The starting design is a 123-residue nanobody modelled against UDP-glucose 4-epimerase from Cupriavidus sp. USMAA2-4, where it lies across the target's strands and the neighbouring helix and loops.

Target: MLGCLHNREASMANITLTTYRGIQVILEQKPGEDFCTGWIRYRDSRNGHPVSKPIQNDNGSSHFMSADDVVAAGRTLINTLFPAPE

Starting binder: QVQLQESGGGLVQAGSSLRLACAATGSTSSIFSMGWYRQAPGKQRGMVAIIDRYGDIEYADSVKGRFTISRDNAKNTVYLQMNSLKPEDTATYYCHALSVDFSRGKLSIDNYWGQGTQVTVSS

Backbone model:
């Protein structure tokens, strides 16, 4: 039996890539998929419930081949949903 | 393959300051974040401070306002300035680097840890 669990994680769960303006940008890959998906996660200010929204690229696809592209698209989504105060 | 080299720990009196450093070497281009975790005997390892490649920083509530993380990108080195140290800050401090690589449809998330440096704060 050859276990190799040390300081490495298999690509199974999501991971927070960054927290932008207090909102998590999360990368995810399910087993067997050859693309990643991304989510933003925050709490709704009106009721305190957790909210997760999918991130889409410029083509409307939720499939990403770059973690940096997930972050860029996630930041754009956050700015769209939560415009900066004037 | 990332190696993390820590320095700066020691024994100090409460109210003193220490500065930890952690230099990353090897395949550093996939590093998304670096930071510090700590573990006291009988407790779980917990996050202290993280700085990511986009410049966003997160602190544990217990260290906000006392600890400052910074990064020297030219040296792939992060620093933890620890001010106003308390006995409760006594722990082994571990440097951590998160590597995220997505090549040919396979996401690889790798966690790299330093060997740890002891910080002891006496009352």
């Amino acid at each position: 039996m050859l276990g190799c669990l040390h300081n490495r994680e298999a690509s199974m769960a999501n991971i927070t890539l960054t927290t932008y303006r207090g909102i998590q940008v999360i990368l995810e890959q399910k087993p067997g998929e050859d693309f990643c998906t991304g989510w933003i996660r925050y709490r709704d200010s009106r009721n305190g419930h957790p909210v997760s929204k999918p991130i889409q690229n410029d083509n409307g696809s939720s499939h990403f081949m770059s973690a940096d592209d997930v972050v860029a698209a996630g930041r754009t989504l956050i700015n769209t949903l939560f415009p900066a105060p004037e | 393959q990332v190696q993390l080299q820590e320095s700066g720990g020691g024994l100090v009196q409460a109210g003193s300051s220490l500065r930890l450093a952690c230099a990353a070497t090897g395949s550093t281009s996939s590093i998304f974040s670096m930071g510090w975790y700590r573990q006291a005997p009988g407790k779980q390892r917990g996050m202290v401070a993280i700085i990511d490649r986009y410049g966003d920083i997160e602190y544990a509530d217990s260290v906000k306002g006392r600890f400052t993380i910074s990064r020297d990108n030219a040296k792939n080195t992060v620093y933890l300035q620890m001010n106003s140290l308390k006995p409760e800050d006594t722990a082994t401090y571990y440097c951590h680097a998160l590597s995220v690589d997505f090549s040919r449809g396979k996401l690889s998330i790798d966690n790299y840890w330093g060997q740890g440096t002891q910080v002891t704060v006496s009352s």

All structures and binding outcomes here come from computed models of the complex, not from measurements. Residues are numbered sequentially along each chain, without an antibody scheme.

The binder's CDR2 is largely polar. Asp52 and Asp56 hydrogen-bond to target Thr18, while Arg53 and Asp56 form salt bridges with target Asp68 and Arg75, respectively. Tyr54 lies against target Thr18 and Val71 and hydrogen-bonds to target Asp68. In CDR1, Phe32 rests on target Leu17 and Ala67.

CDR3 supplies mostly hydrophobic contacts: Leu98 and Ile109 meet target Ile15, Val100 meets target Leu17, and Phe102 covers target Asp34, Phe35, Cys36 and Met65. Binder Leu107 sits against target Leu27, Gln29 and Cys36, and both it and Gly105 make backbone hydrogen bonds with that glutamine. This design is the first baseline, and every swap is in the binder.

The Leu107Thr+Asn111Gln mutant is expected to bind far more weakly than the baseline. It has no reliable placement on the target. Asn111 has no steady contact to lose, so the likelier cause is that small, polar threonine cannot replace leucine against target Leu27 and Cys36.

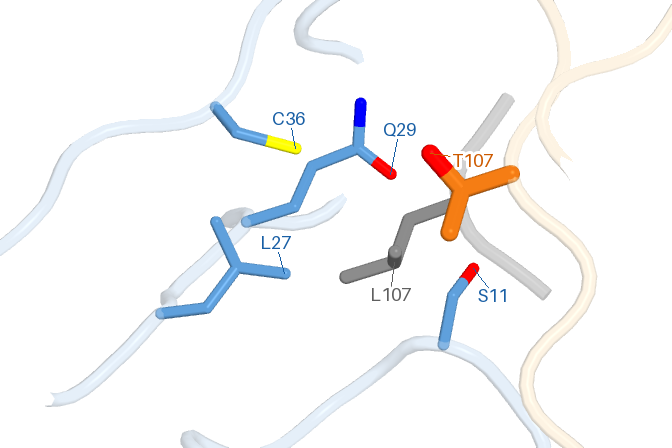
Leu107Thr overlaid on the baseline pose near target Leu27, Gln29 and Cys36, with the old side chain gray, the new orange and target residues blue. Dashes in these pictures mark polar contacts in a single prediction; the discussion ignores those that don't recur across predictions.

The model estimates that Phe102Leu leaves binding about the same. Leucine keeps target Cys36 and Met65, gives up target Asp34 and Phe35, and picks up target Ser66, suggesting that this patch does not need an aromatic ring. The baseline keeps Phe102.

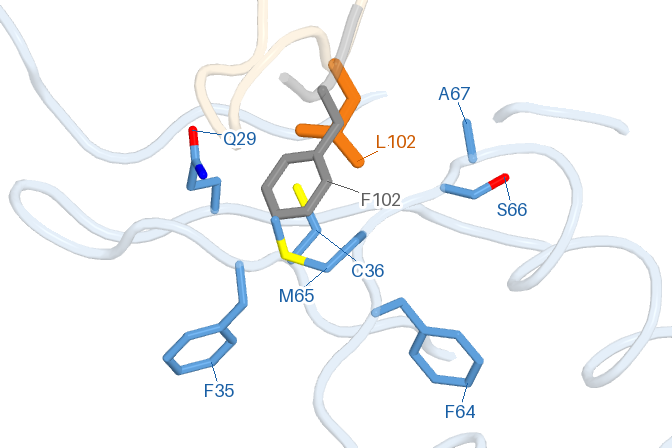
Phe102Leu beside target Phe35, Cys36, Met65 and Ser66.

Given Ile109Asn, the binder will likely bind much worse. Isoleucine leans on target Ile15, whereas the mutant finds no convincing pose. In this background, a polar amide seems a poor substitute for that hydrophobic contact.

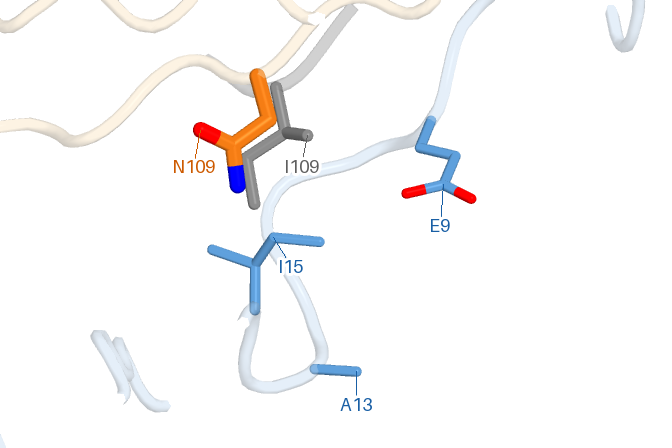
Ile109Asn overlaid near target Ala13 and Ile15.

Under Phe102Tyr+Asp110Asn, predicted affinity falls sharply, and the pose becomes uncertain. Tyrosine's hydroxyl may fit badly where phenylalanine meets the target loops around Cys36 and Met65. Binder Asp110 has no regular partner, but losing its charge could also matter.

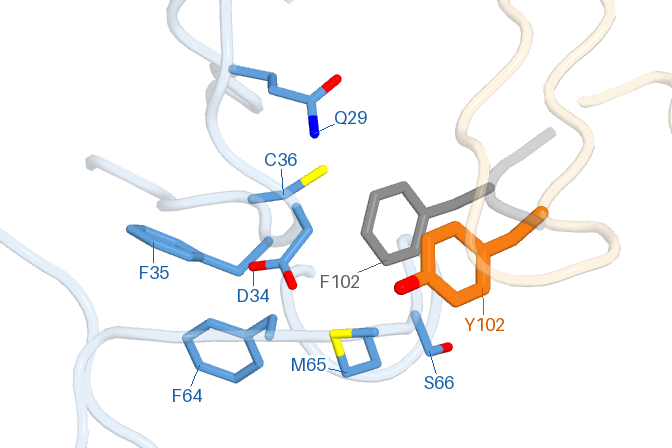
Phe102Tyr overlaid near target Asp34, Phe35, Cys36 and Met65.

The Phe102Thr+Gly105Ile mutant is expected to bind more weakly, and it cannot be placed with confidence. Threonine may be too short to cover phenylalanine's patch, and branched isoleucine may strain the backbone that bonds to target Gln29.

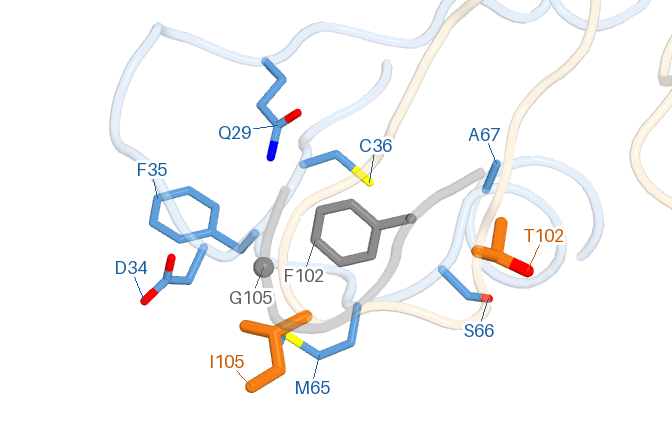
Phe102Thr+Gly105Ile among target Gln29, Asp34, Cys36 and Met65.

By the model's estimate, Gly105Gln+Asp110Ile makes little difference to binding. Gln105 preserves the backbone bond to target Gln29 and adds contact with target Asp34 and Met65, while position 110 still has no lasting contact. Neither swap is kept.

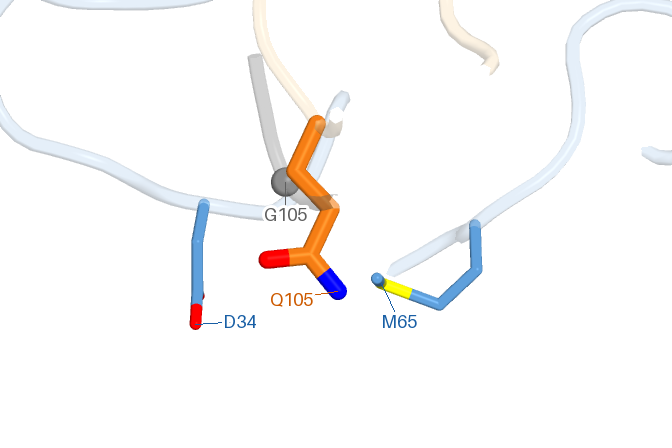
Gly105Gln beside target Asp34 and Met65.

With Leu98Val+Phe102Leu, the binder is predicted to bind far worse, and no dependable pose emerges. Phe102Leu alone is neutral, so suspicion falls on the shorter valine, which may not reach target Ile15 as Leu98 does.

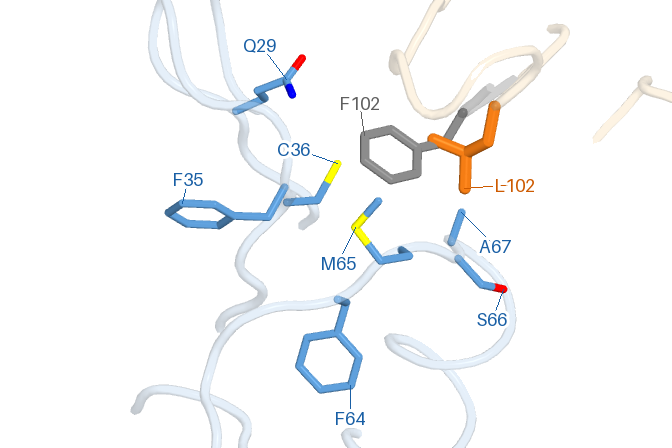
Phe102Leu overlaid near target Cys36, Met65 and Ser66.

Under Leu107Pro, computed affinity moves downward and the placement is doubtful. Proline lacks both leucine's reach and a backbone NH, so it plausibly disturbs the packing on target Leu27 and Cys36 and the bond to target Gln29.

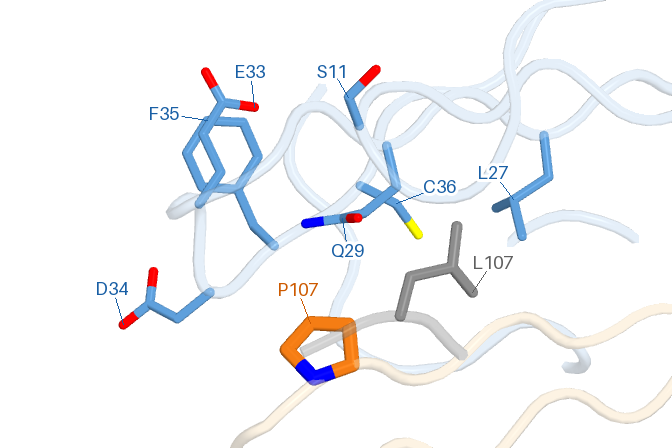
Leu107Pro near target Leu27, Gln29 and Cys36.

The Leu98Asp+Leu107Ser mutant is predicted to show much weaker binding. No trustworthy pose remains. Both swaps replace hydrophobic contacts with polar groups, which probably suit neither target Ile15 nor the patch around target Leu27.

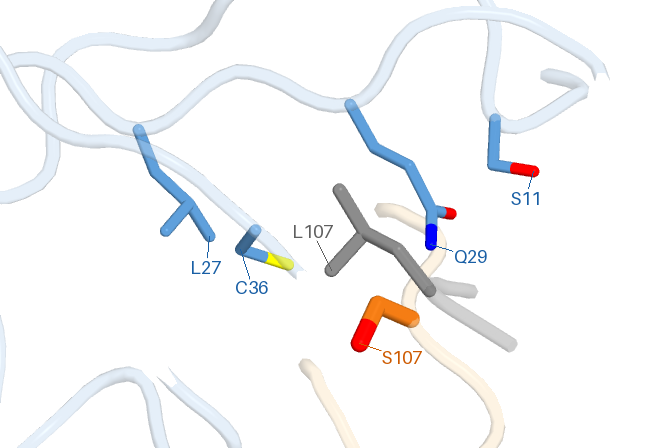
Leu107Ser overlaid near target Leu27, Gln29 and Cys36.

The model estimates that Asp52Ser greatly boosts binding. Serine keeps the hydrogen bond to target Thr18 and also nestles against it, while binder Asp56 gains contact with target Thr19. A small, neutral hydroxyl may be cheaper to bury than a carboxylate, especially close to another aspartate. This mutant becomes the baseline.

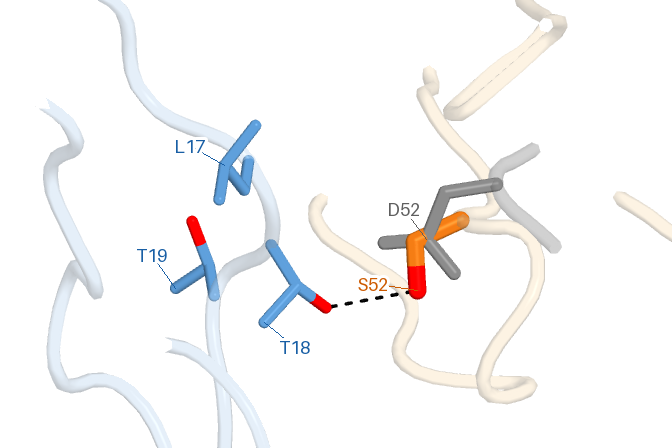
Asp52Ser beside target Leu17, Thr18 and Thr19.

Given Asp56Met+Gly105Asn, the binder will likely bind far worse, and its pose is unresolved. Methionine cannot reproduce aspartate's salt bridge with target Arg75 or its hydrogen bond to target Thr18. That is a plausible cause, though Asn105 may contribute.

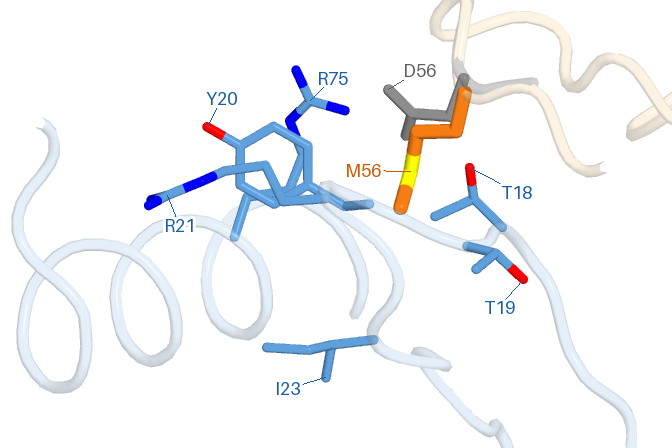
Asp56Met overlaid near target Thr18, Thr19, Tyr20 and Arg75.

Under Gly105Leu, predicted affinity hardly moves. As with glutamine, the backbone bond to target Gln29 survives and the side chain reaches target Met65, apparently to little benefit. Gly105 stays.

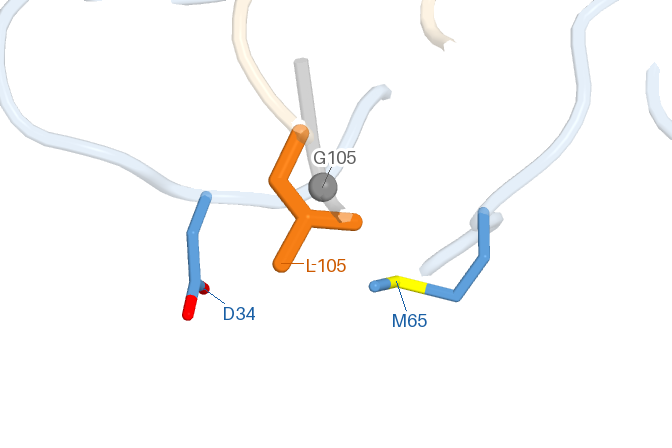
Gly105Leu beside target Asp34 and Met65.

The Phe102Leu+Ile109Asn mutant is expected to bind more strongly, and it becomes the baseline. Leu102 trades target Phe35 for Ser66, Asn109 retains contact with target Ile15, and binder Leu107 now touches that isoleucine too. In the starting design, these swaps are individually neutral and very harmful, respectively. Ser52 or the pairing itself may explain the reversal, but the contacts do not settle which.

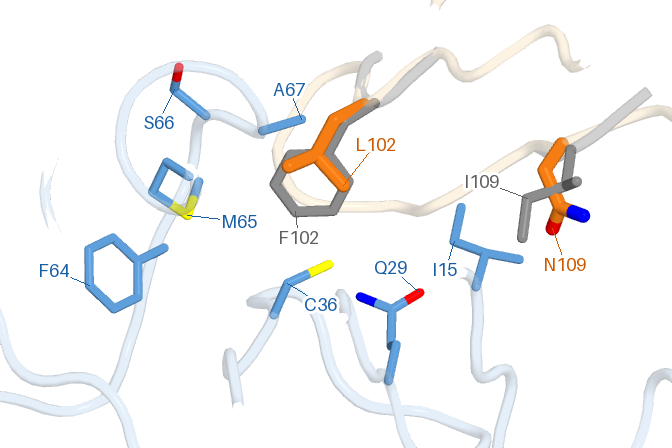
Phe102Leu+Ile109Asn with target Ile15, Cys36, Met65 and Ser66.

The model estimates that Phe32Asn diminishes binding. The ring's packing on target Leu17 and Ala67 gives way to a hydrogen bond to that leucine's backbone, and the binder shifts. Val100 leaves target Leu17, and Leu102 leaves target Met65 and Ser66. New contacts, including those with target Leu2 and Ala13, apparently do not compensate.

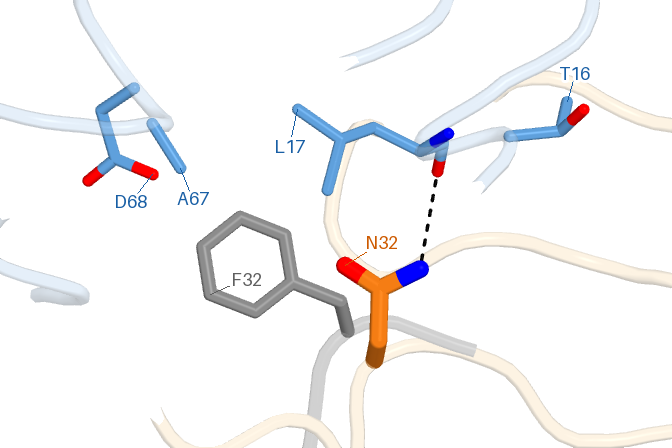
Phe32Asn near target Leu17 and Ala67.

With Tyr54Met, the binder will likely bind much worse, and no credible pose is found. Flexible methionine lacks the flat ring that rests on target Thr18 and Val71 and the hydroxyl suited to bonding with target Asp68. Either loss could matter.

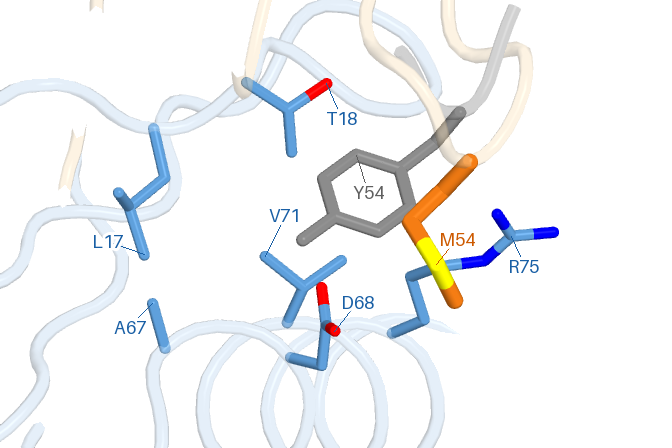
Tyr54Met among target Thr18, Asp68, Val71 and Arg75.

Under Ser52Asp+Tyr54Phe, modelled affinity drops steeply and the placement is unreliable. The pair undoes the favorable serine at target Thr18 and removes tyrosine's hydrogen bond to target Asp68, so the cost of losing that bond alone is unknown.

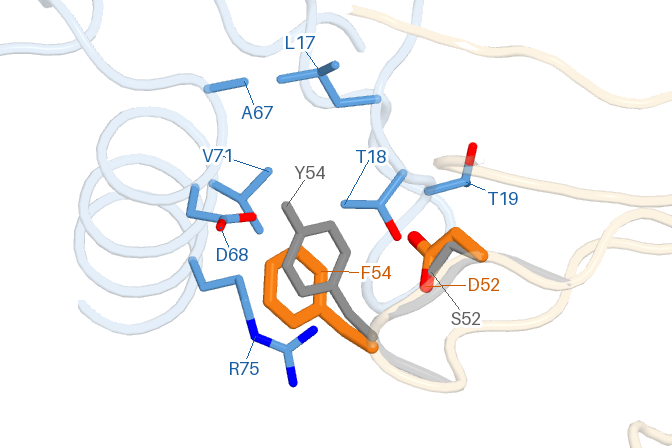
Ser52Asp+Tyr54Phe overlaid near target Thr18, Asp68 and Val71.

The Ser52Gly+Leu98Ile mutant is expected to bind far more weakly, and it has no well-defined pose. Glycine removes the side chain that engages target Thr18. Binder Leu98 only grazes target Thr16 in this baseline, although isoleucine's different branching could alter the shape of CDR3.

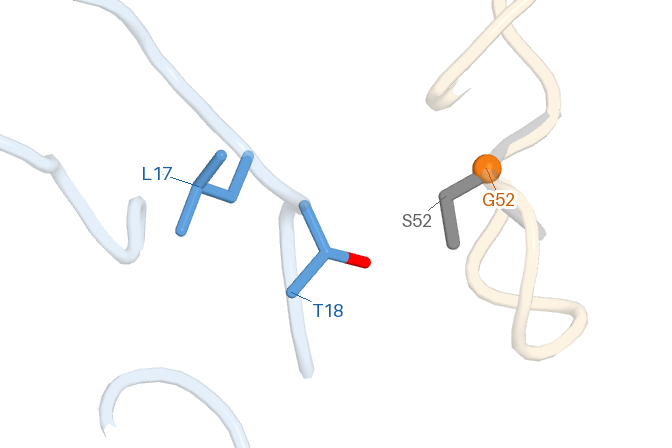
Ser52Gly overlaid near target Leu17 and Thr18.

By the model's estimate, Lys106Ser greatly diminishes binding. Lysine lies against target Asp34, whereas serine merely brushes target His6 and Glu9 in a shifted pose. Binder Val100 loses target Leu17, and Leu102 loses target Cys36 and Met65. The long, positive side chain may help position CDR3 beside the acidic residue.

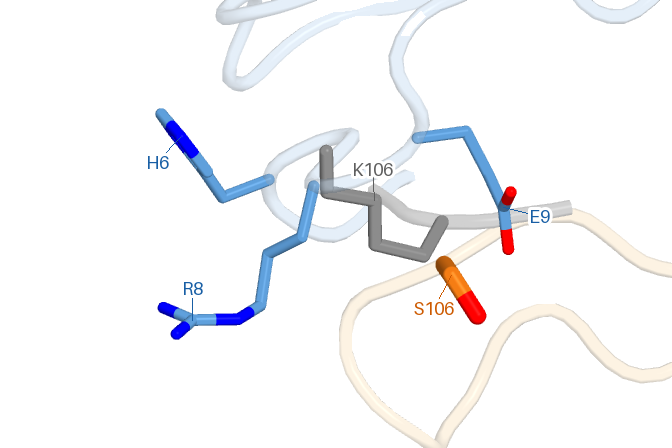
Lys106Ser near target His6, Arg8 and Glu9, with the old binder laid onto the new pose.

Given Phe32Asn+Asp101Leu, the binder is predicted to bind better, and both swaps are kept. Asn32 loses phenylalanine's contact with target Ala67 but both touches target Leu17 and bonds to its backbone, while binder Tyr54 gains a backbone hydrogen bond with target Arg75. Because Phe32Asn alone hurts this same baseline, Asp101Leu makes the difference. Neither residue at 101 steadily contacts the target, so the effect is presumably indirect, perhaps through loop shape or charge.

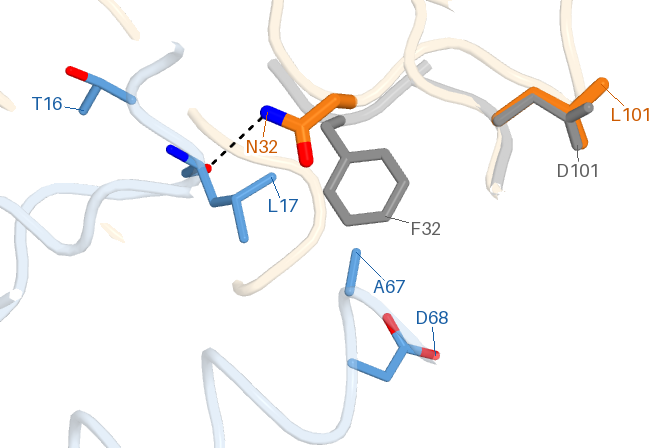
Phe32Asn+Asp101Leu with target Thr16, Leu17, Ala67 and Asp68.

The best design overall carries Phe32Asn+Asp52Ser+Asp101Leu+Phe102Leu+Ile109Asn. Its interface is modelled with confidence, and it is predicted to bind far better than the start.

Final binder: QVQLQESGGGLVQAGSSLRLACAATGSTSSINSMGWYRQAPGKQRGMVAIISRYGDIEYADSVKGRFTISRDNAKNTVYLQMNSLKPEDTATYYCHALSVLLSRGKLSNDNYWGQGTQVTVSS

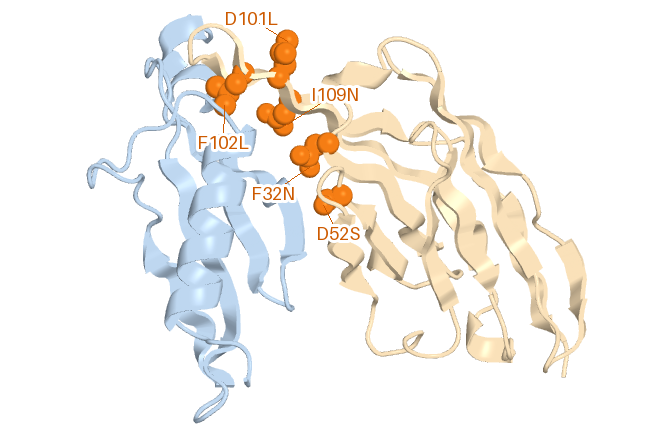
The whole final complex, with the target pale blue, the binder pale orange and side chains that differ from the start as orange spheres.

Against this target, the predictions favor a closely matched polar CDR2: a small hydroxyl at binder position 52 for target Thr18, tyrosine at 54 for target Val71 and Asp68, and aspartate at 56 for target Thr18 and Arg75. Binder Arg53 pairs with target Asp68 and binder Glu58 bonds to target Thr19, though neither is tested by a swap.

In CDR3, they favor leucine at 107 against target Leu27, Gln29 and Cys36, leucine or phenylalanine at 102 against target Cys36 and Met65, and keeping Leu98 and Lys106. The untested Val100 covers target Ile15 and Leu17. Binder position 105 accepts glutamine or leucine without gain, with its backbone bond intact. Asparagine at 32 or 109 is favored only alongside other swaps. The changes to avoid are small or polar replacements at 98 and 107, serine at 106, a return to aspartate at 52, and methionine in place of Tyr54 or Asp56.